# A minibinder against methionine–tRNA ligase

The target was methionine–tRNA ligase, the enzyme that attaches methionine to its transfer RNA; the chain used here may be a single domain of it.

Target sequence: MANKEIIEISEFAKLDLRIGKIENAERIKGSKKLIKLDVDVGNEMRQMVAGIAEDYNPEDLIGELIPVLTNLKPVKLMGVESQGMILAVEVNGKPILLHPDREAPAGSRIR

The binder was a 79-residue miniprotein.

Starting sequence: DDDNYDATEIDYKNKWIGVIADYSELILYVYIFEKGQASAYPLPFEEDYGGKEFKMNSKEELKKKAKEILPLLIKYAEQ

Modelled complex:
């Protein structure tokens, strides 16, 4: 991966980053890698598709708080519209989820 | 039921590539996904997004299309 350029704070400010709460999670039928998440981002529910099925079981995800980017152009995967992006750590090609160190309401801004 | 699906989901380079036939709906699903990214924001595939769908008329057409498109995805992943 090439090094990314330095950005201004105004470019970062364009991102609408929030804490989301996973309210439902299920494996996408036919896929070994994809999970469909229903994420509460405050005033609305968002559907997101995440490539974490090989590392996480859906039942263990329910209720988890995760950082999300909410103002990303939607994309369709396996017939499911993904309306945002969860943020995670990548280690050796595997995702590791992130959580706040204490409780925060769904929809709380990340700055 | 898994019997209605035939899937190739592989790691290639820094990508996850999926070609999944849904025989009940007669749809071939295609994706390219950056490996290790928790998000399902796919990388572009040739002239379309990696989440492309192909509606077909038979199981045989699905299998034929799957064989045709997998090499294109691999070529894309080599970029």
């Amino acid at each position: 991966m090439a090094n990314k350029e330095i950005i201004e704070i105004s470019e970062f400010a364009k991102l609408d980053l929030r804490i989301g709460k996973i309210e439902n999670a299920e494996r996408i039928k036919g896929s070994k890698k994809l999970i469909k998440l229903d994420v509460d981002v405050g005033n609305e529910m968002r559907q997101m598709v995440a490539g974490i099925a090989e590392d996480y079981n859906p039942e263990d995800l329910i209720g988890e708080l995760i950082p999300v980017l909410t103002n990303l152009k939607p994309v369709k995967l396996m017939g499911v519209e993904s309306q945002g992006m969860i943020l995670a750590v990548e280690v050796n090609g595997k995702p590791i989820l992130l959580h706040p160190d204490r409780e925060a309401p769904a929809g709380s801004r990340i700055r | 039921d898994d019997d209605n699906y035939d899937a190739t989901e592989i790691d290639y380079k820094n990508k996850w590539i999926g070609v999944i036939a849904d025989y009940s709906e007669l749809i071939l699903y295609v994706y390219i996904f950056e490996k290790g990214q928790a998000s399902a924001y796919p990388l572009p595939f040739e002239e379309d997004y990696g989440g492309k769908e192909f509606k077909m008329n038979s199981k045989e057409e699905l299998k034929k299309k799957a064989k045709e498109i997998l090499p294109l995805l691999i070529k894309y992943a080599e970029q």

The site on the target included a lysine-rich loop (K29 to L34), the stretch from V49 to I52, a partly hydrophobic segment (L72 to G79), and the region from M85 to P95. The binder met it with several strands and the loop following its third strand. Every structure and binding outcome described here was computed, not measured.

## The strands and the adjoining loops

The first mutant, Y31D, was flagged for a large predicted loss of affinity relative to the starting design. Binder Y31, on the third strand, had rested against target L34. With aspartate there, no reliable bound arrangement emerged, perhaps because a short, charged side chain is a poor partner for leucine.

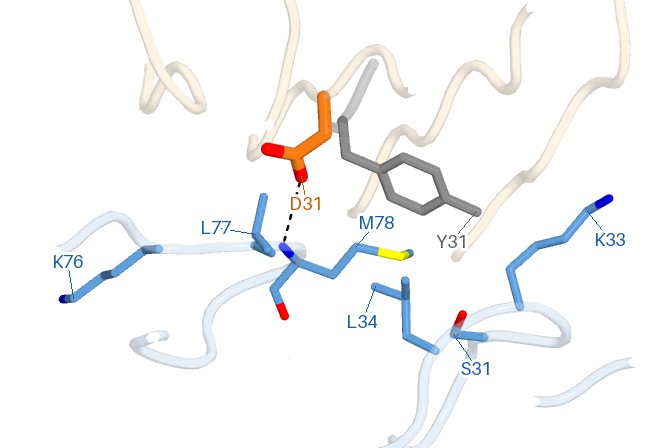
Y31D near target L34, L77 and M78, with the old side chain gray, the new one orange and target residues blue. Here and below, any dashes link polar atoms that lie close in one sampled model; only those that persist from model to model count as bonds in the text.

With P42A in place, the binder was predicted to underperform the starting design. The loop proline had lain against target V75 and L77, whereas alanine only grazed V75. A new contact between binder W16 and target P95 apparently did not make up for the lost hydrophobic packing.

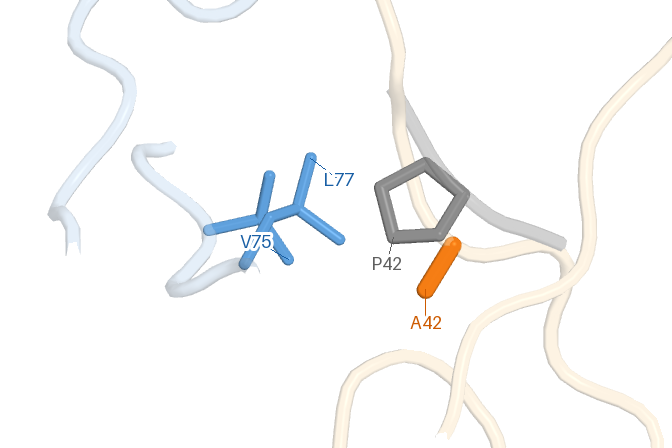
P42A with target V75 and L77.

The binder bearing A40Y was predicted to engage the target less tightly. Binder A40, in the same loop, had made a backbone hydrogen bond to target V49 and nestled against V49 and L77. Tyrosine kept only a slight touch on L77, although binder F33 now reached that residue. The aromatic ring was probably too bulky for the loop to sit closely.

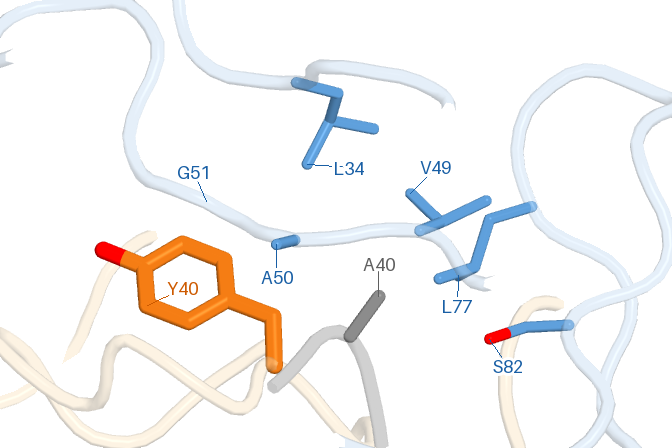
A40Y with target V49, A50, G51 and L77.

The replacement E9K severely impaired predicted binding. Binder E9, on the first strand, had lain along target S31, K32 and K33, hydrogen-bonding to S31 and the backbone of K32. The mutant could not be placed on the target with confidence. Reversing the charge plausibly turned attraction to these lysines into repulsion.

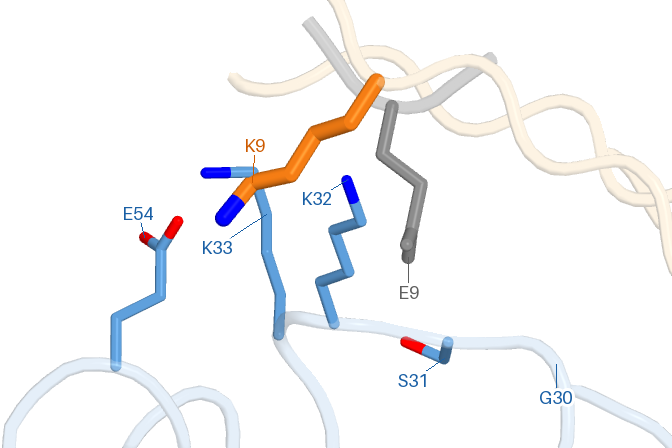
E9K, laid onto the earlier design's pose, with target S31, K32 and K33.

Y49R registered as probably neutral for affinity. Binder Y49, a loop residue, had only brushed target K73, and arginine found no lasting partner. There seemed to be little to lose at this peripheral position, and the replacement was not kept.

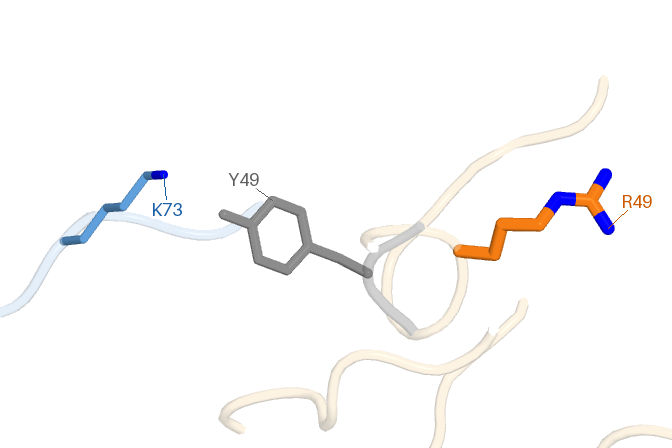
Y49R with target K73.

## The central loop and its flanking strands

With S39G in place, the binder was predicted to outbind the starting design. Serine had leaned on target M85; glycine made light contact with target V49, M85 and I86, and neighboring binder A40 gained packing against target A50. Removing the side chain may have let the loop settle closer or adopt a more suitable backbone shape. This mutant became the best design so far and the parent of those that followed.

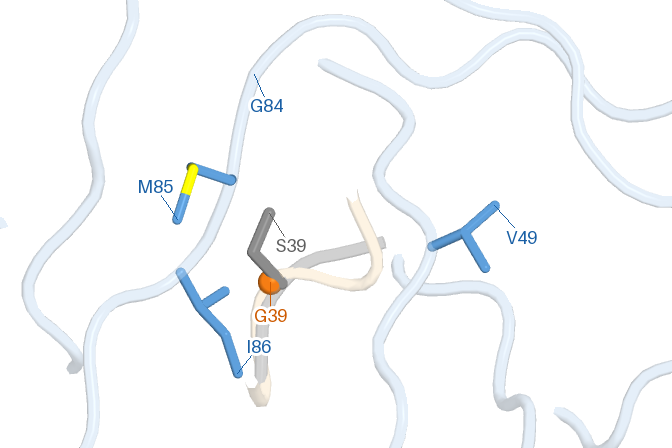
S39G with target V49, M85 and I86.

The mutant bearing A38S was expected to bind less tightly than the best design so far. Like alanine, serine at this loop position kept the backbone hydrogen bond to target G51 and the contact with target I86, while binder Y29 gained a contact with target G79. The contacts did not explain the loss, though a hydroxyl may be costly to bury beside isoleucine.

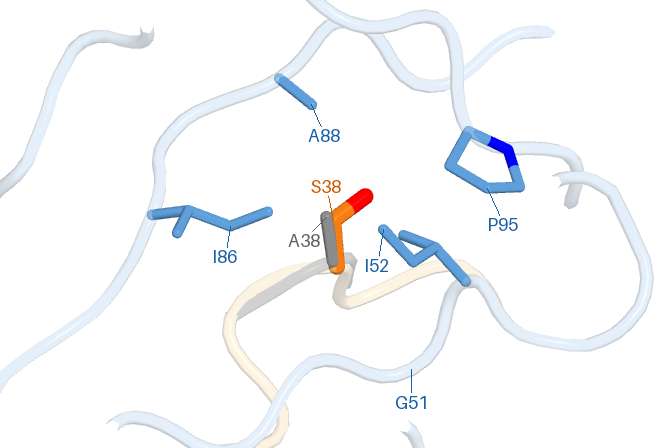
A38S with target G51, I52 and I86.

G39Y weakened predicted binding. Tyrosine rested on target M85, as serine once had, but gave up glycine's light contacts with target V49 and I86. Since both residues fared worse than glycine, a close backbone approach probably mattered more here than packing on the methionine.

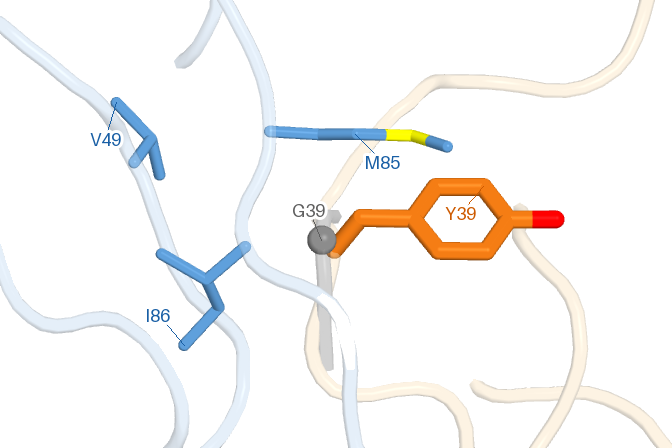
G39Y with target V49, M85 and I86.

For I20A, the prediction was a loss of affinity. Binder I20, on the second strand, had spanned target G30 and M78, but alanine reached only M78. Binder A7, Y29 and Y31 picked up contacts with target G30, G79 and L77, respectively, yet these apparently could not replace the larger hydrophobic side chain.

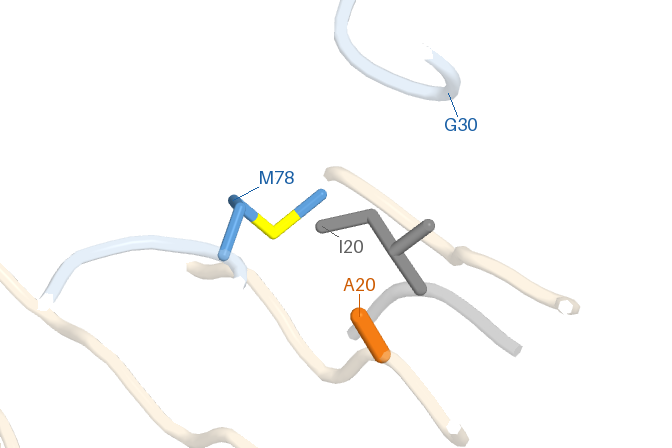
I20A with target G30 and M78.

With Y29E in place, the modelled binder fell short of the best design so far. The third-strand tyrosine had covered target M78, which glutamate scarcely reached. Binder Y5 lost target K29 and G30, binder W16 exchanged target G51 for L34, and binder D11 came near the like charge of target E54. Although binder E9 gained a hydrogen bond to the backbone of target K33, losing the ring seemed to unsettle the wider interface.

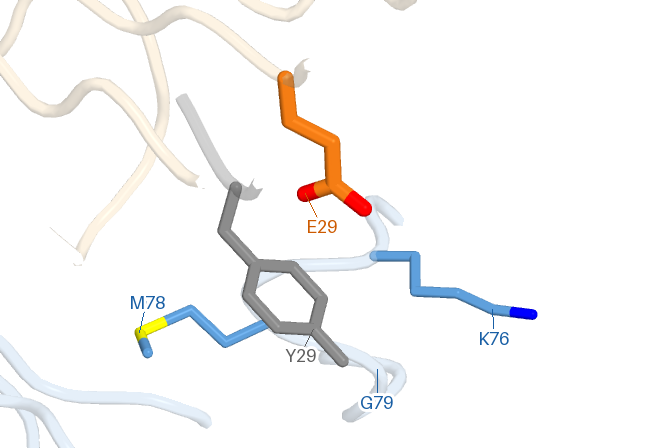
Y29E with target K76, M78 and G79.

## The ends of the central loop

The binder bearing G36Q was predicted to hold the target less tightly. Glycine had skimmed target E90, G93, K94 and P95, whereas glutamine pressed on E90 alone. Binder Y31 and Q37 gained contacts with target L77 and M85, but binder D11 lost its salt bridge to target K33, and binder W16 left target G51. A side chain here may have shifted how the binder sat.

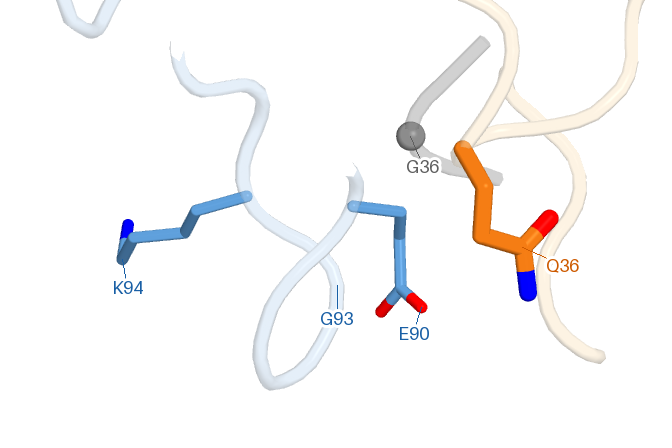
G36Q with target E90, G93 and K94.

The replacement Y41E impaired computed binding. Binder Y41 had lain against target L72 and V75 and hydrogen-bonded to the backbone of target K73. Glutamate retained only V75, and binder P42 lost target L77. Despite the nearby lysine, this surface appeared to suit an aromatic ring better than a negative charge.

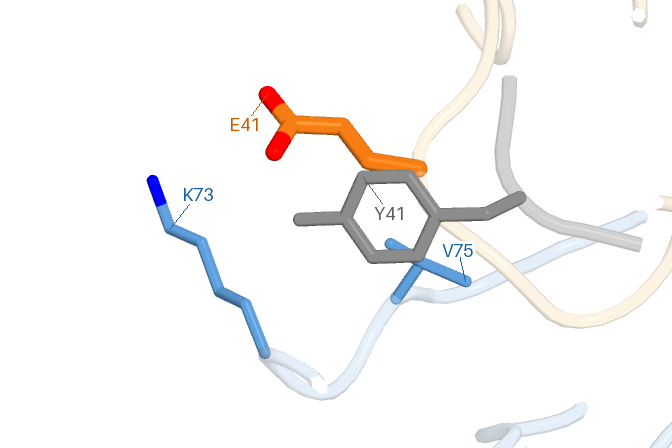
Y41E, with the old binder laid onto the new pose, beside target K73 and V75.

## The first strand and the hydrophobic face

A7N came out as making little difference to predicted affinity and was not carried forward. Alanine, on the binder's first strand, had just touched target G30. Asparagine hydrogen-bonded to that residue's backbone, and binder Q37 gained a contact with target M85. The new bond may simply have replaced one with water.

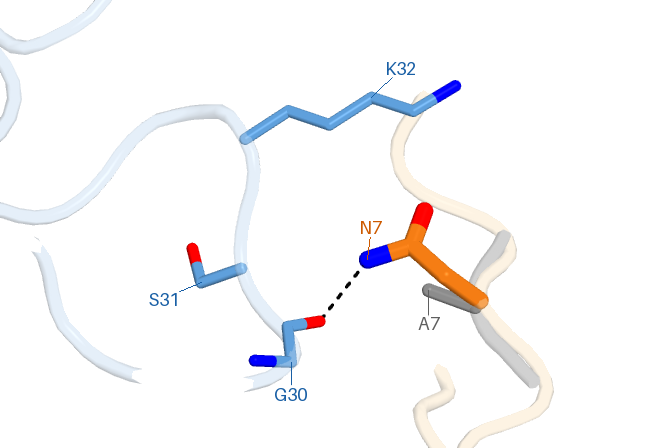
A7N with target G30, S31 and K32.

With A40P in place, the binder was predicted roughly to match the best design so far, which was retained. Proline kept alanine's contacts with target V49 and A50 and added target G51, while binder Y41 reached target M85. Its compact ring apparently fitted where tyrosine had not.

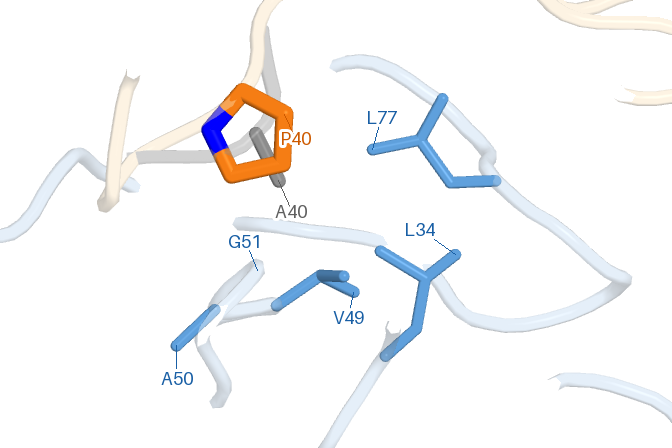
A40P with target V49, A50 and G51.

The binder bearing Y31F was expected to bind about as tightly as its parent, so tyrosine stayed. Phenylalanine kept target L34 and added M78, while binder W16 and I20 gained contacts with target L34 and S31, respectively. Taken with Y31D, this suggested that the ring mattered and its hydroxyl was dispensable.

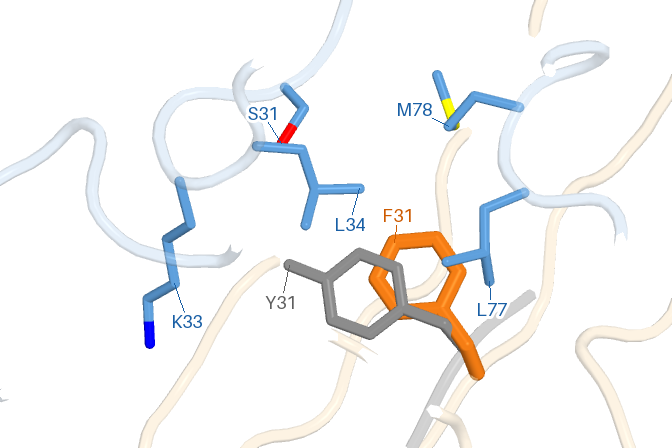
Y31F with target L34, L77 and M78.

A7V reduced predicted binding. Valine sat more firmly against target G30 than alanine had, so the contacts offered no clear explanation. As asparagine had been tolerated, size alone was an unlikely cause; branching close to the backbone may have been awkward.

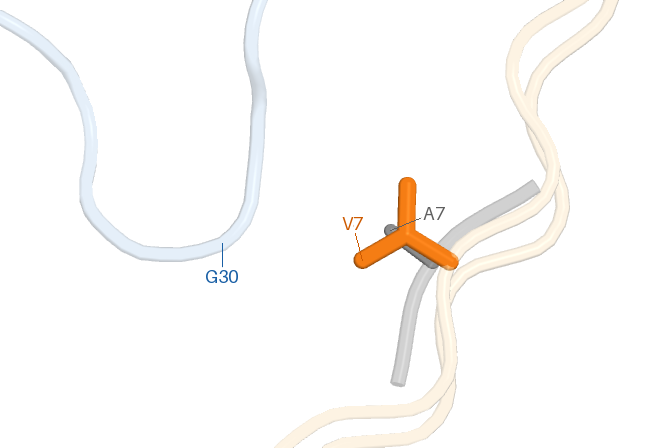
A7V with target G30.

## The central loop and the third strand

G36R was flagged for a steep fall in predicted affinity. Arginine only grazed target E90, formed no salt bridge with it, and lost glycine's light contacts with target G93, K94 and P95. Together with G36Q, this suggested that the loop needed glycine's small size or backbone freedom.

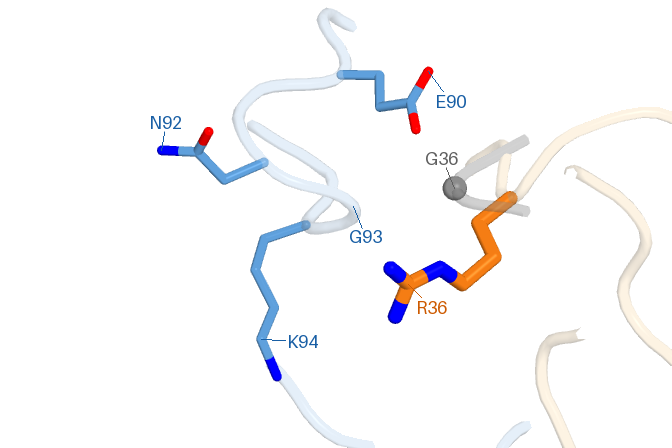
G36R with target E90, G93 and K94.

With P42F in place, the modelled binder fell far behind the best design so far. Phenylalanine made no steady contact where proline had met target V75 and L77. Binder Y41 also lost target L72 and its hydrogen bond to the backbone of target K73. Since both smaller and larger hydrophobic residues fared worse, proline probably helped shape the loop as well as supplying surface.

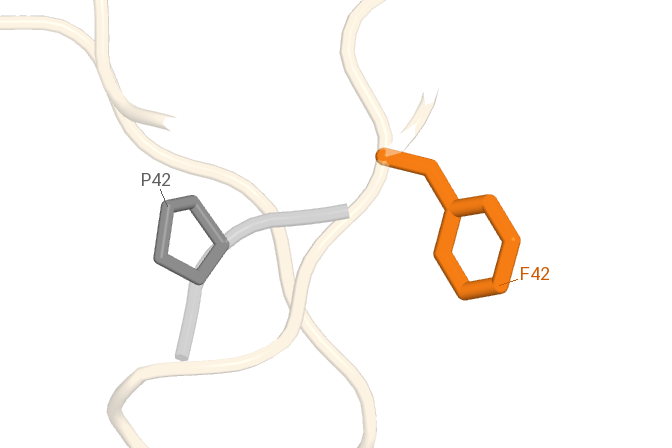
P42F, with the old binder laid onto the new pose and no target residue near enough to draw.

The binder bearing F33L was predicted to engage the target more tightly than the best design so far, and the replacement was kept. On the third strand, phenylalanine had rested against target L34; leucine met target L77 instead, and binder Y31 gained contacts with target L77 and M78. The smaller side chain may have let these hydrophobic surfaces fit together more closely.

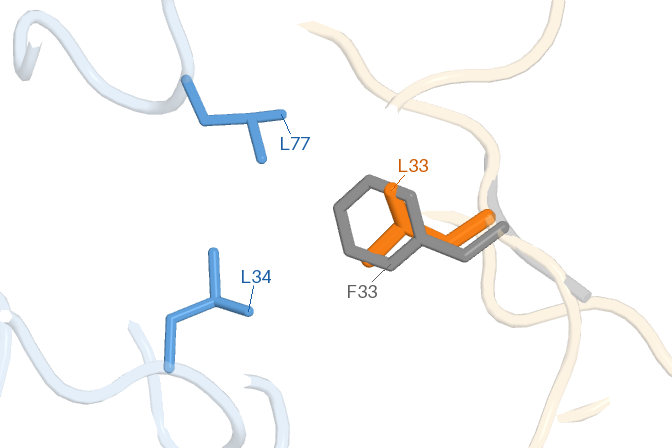
F33L with target L34 and L77.

## What the target asks of a binder

The best design overall was S39G+F33L, which had a confidently modelled interface and was predicted to bind better than the starting design.

Final sequence: DDDNYDATEIDYKNKWIGVIADYSELILYVYILEKGQAGAYPLPFEEDYGGKEFKMNSKEELKKKAKEILPLLIKYAEQ

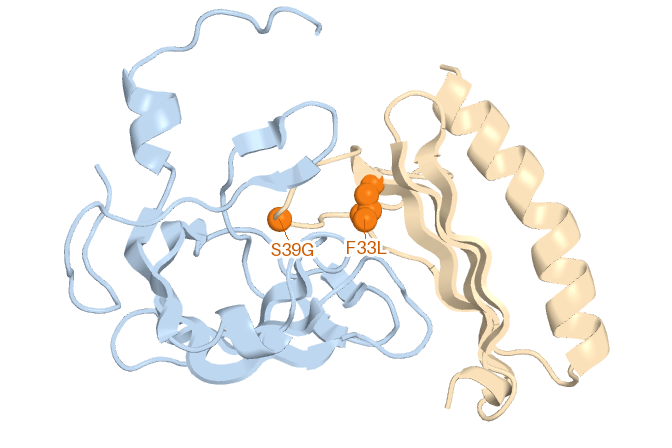
The final complex, with the target pale blue, the binder pale orange and the side chains that differ from the start as orange spheres.

The predictions favored a central loop lying close against the target. In the final model, binder A38, G39 and A40 made backbone hydrogen bonds to target G51, I86 and V49, respectively. The preferred binder residues were glycine at 36 and 39, alanine at 38, and alanine or proline at 40, followed by Y41 and P42 to cover target L72, V75 and L77.

On the binder's strands, the predictions favored hydrophobic cover for target L34, L77 and M78: isoleucine at 20, tyrosine at 29, an aromatic ring at 31, and leucine over phenylalanine at 33. Target S31 to K33 suited the acidic binder E9. Salt bridges from binder D11 and E53 to target K33 and K76 were also present, though neither binder residue was varied.

The changes to avoid, by these predictions, were bulky side chains at binder positions 36, 39, 40 and 42, acidic replacements at 29, 31 and 41, lysine at 9, serine at 38, valine at 7, and trimming 20 or 42 to alanine. Added contacts alone did not reliably improve predicted binding; a close fit appeared to count for more.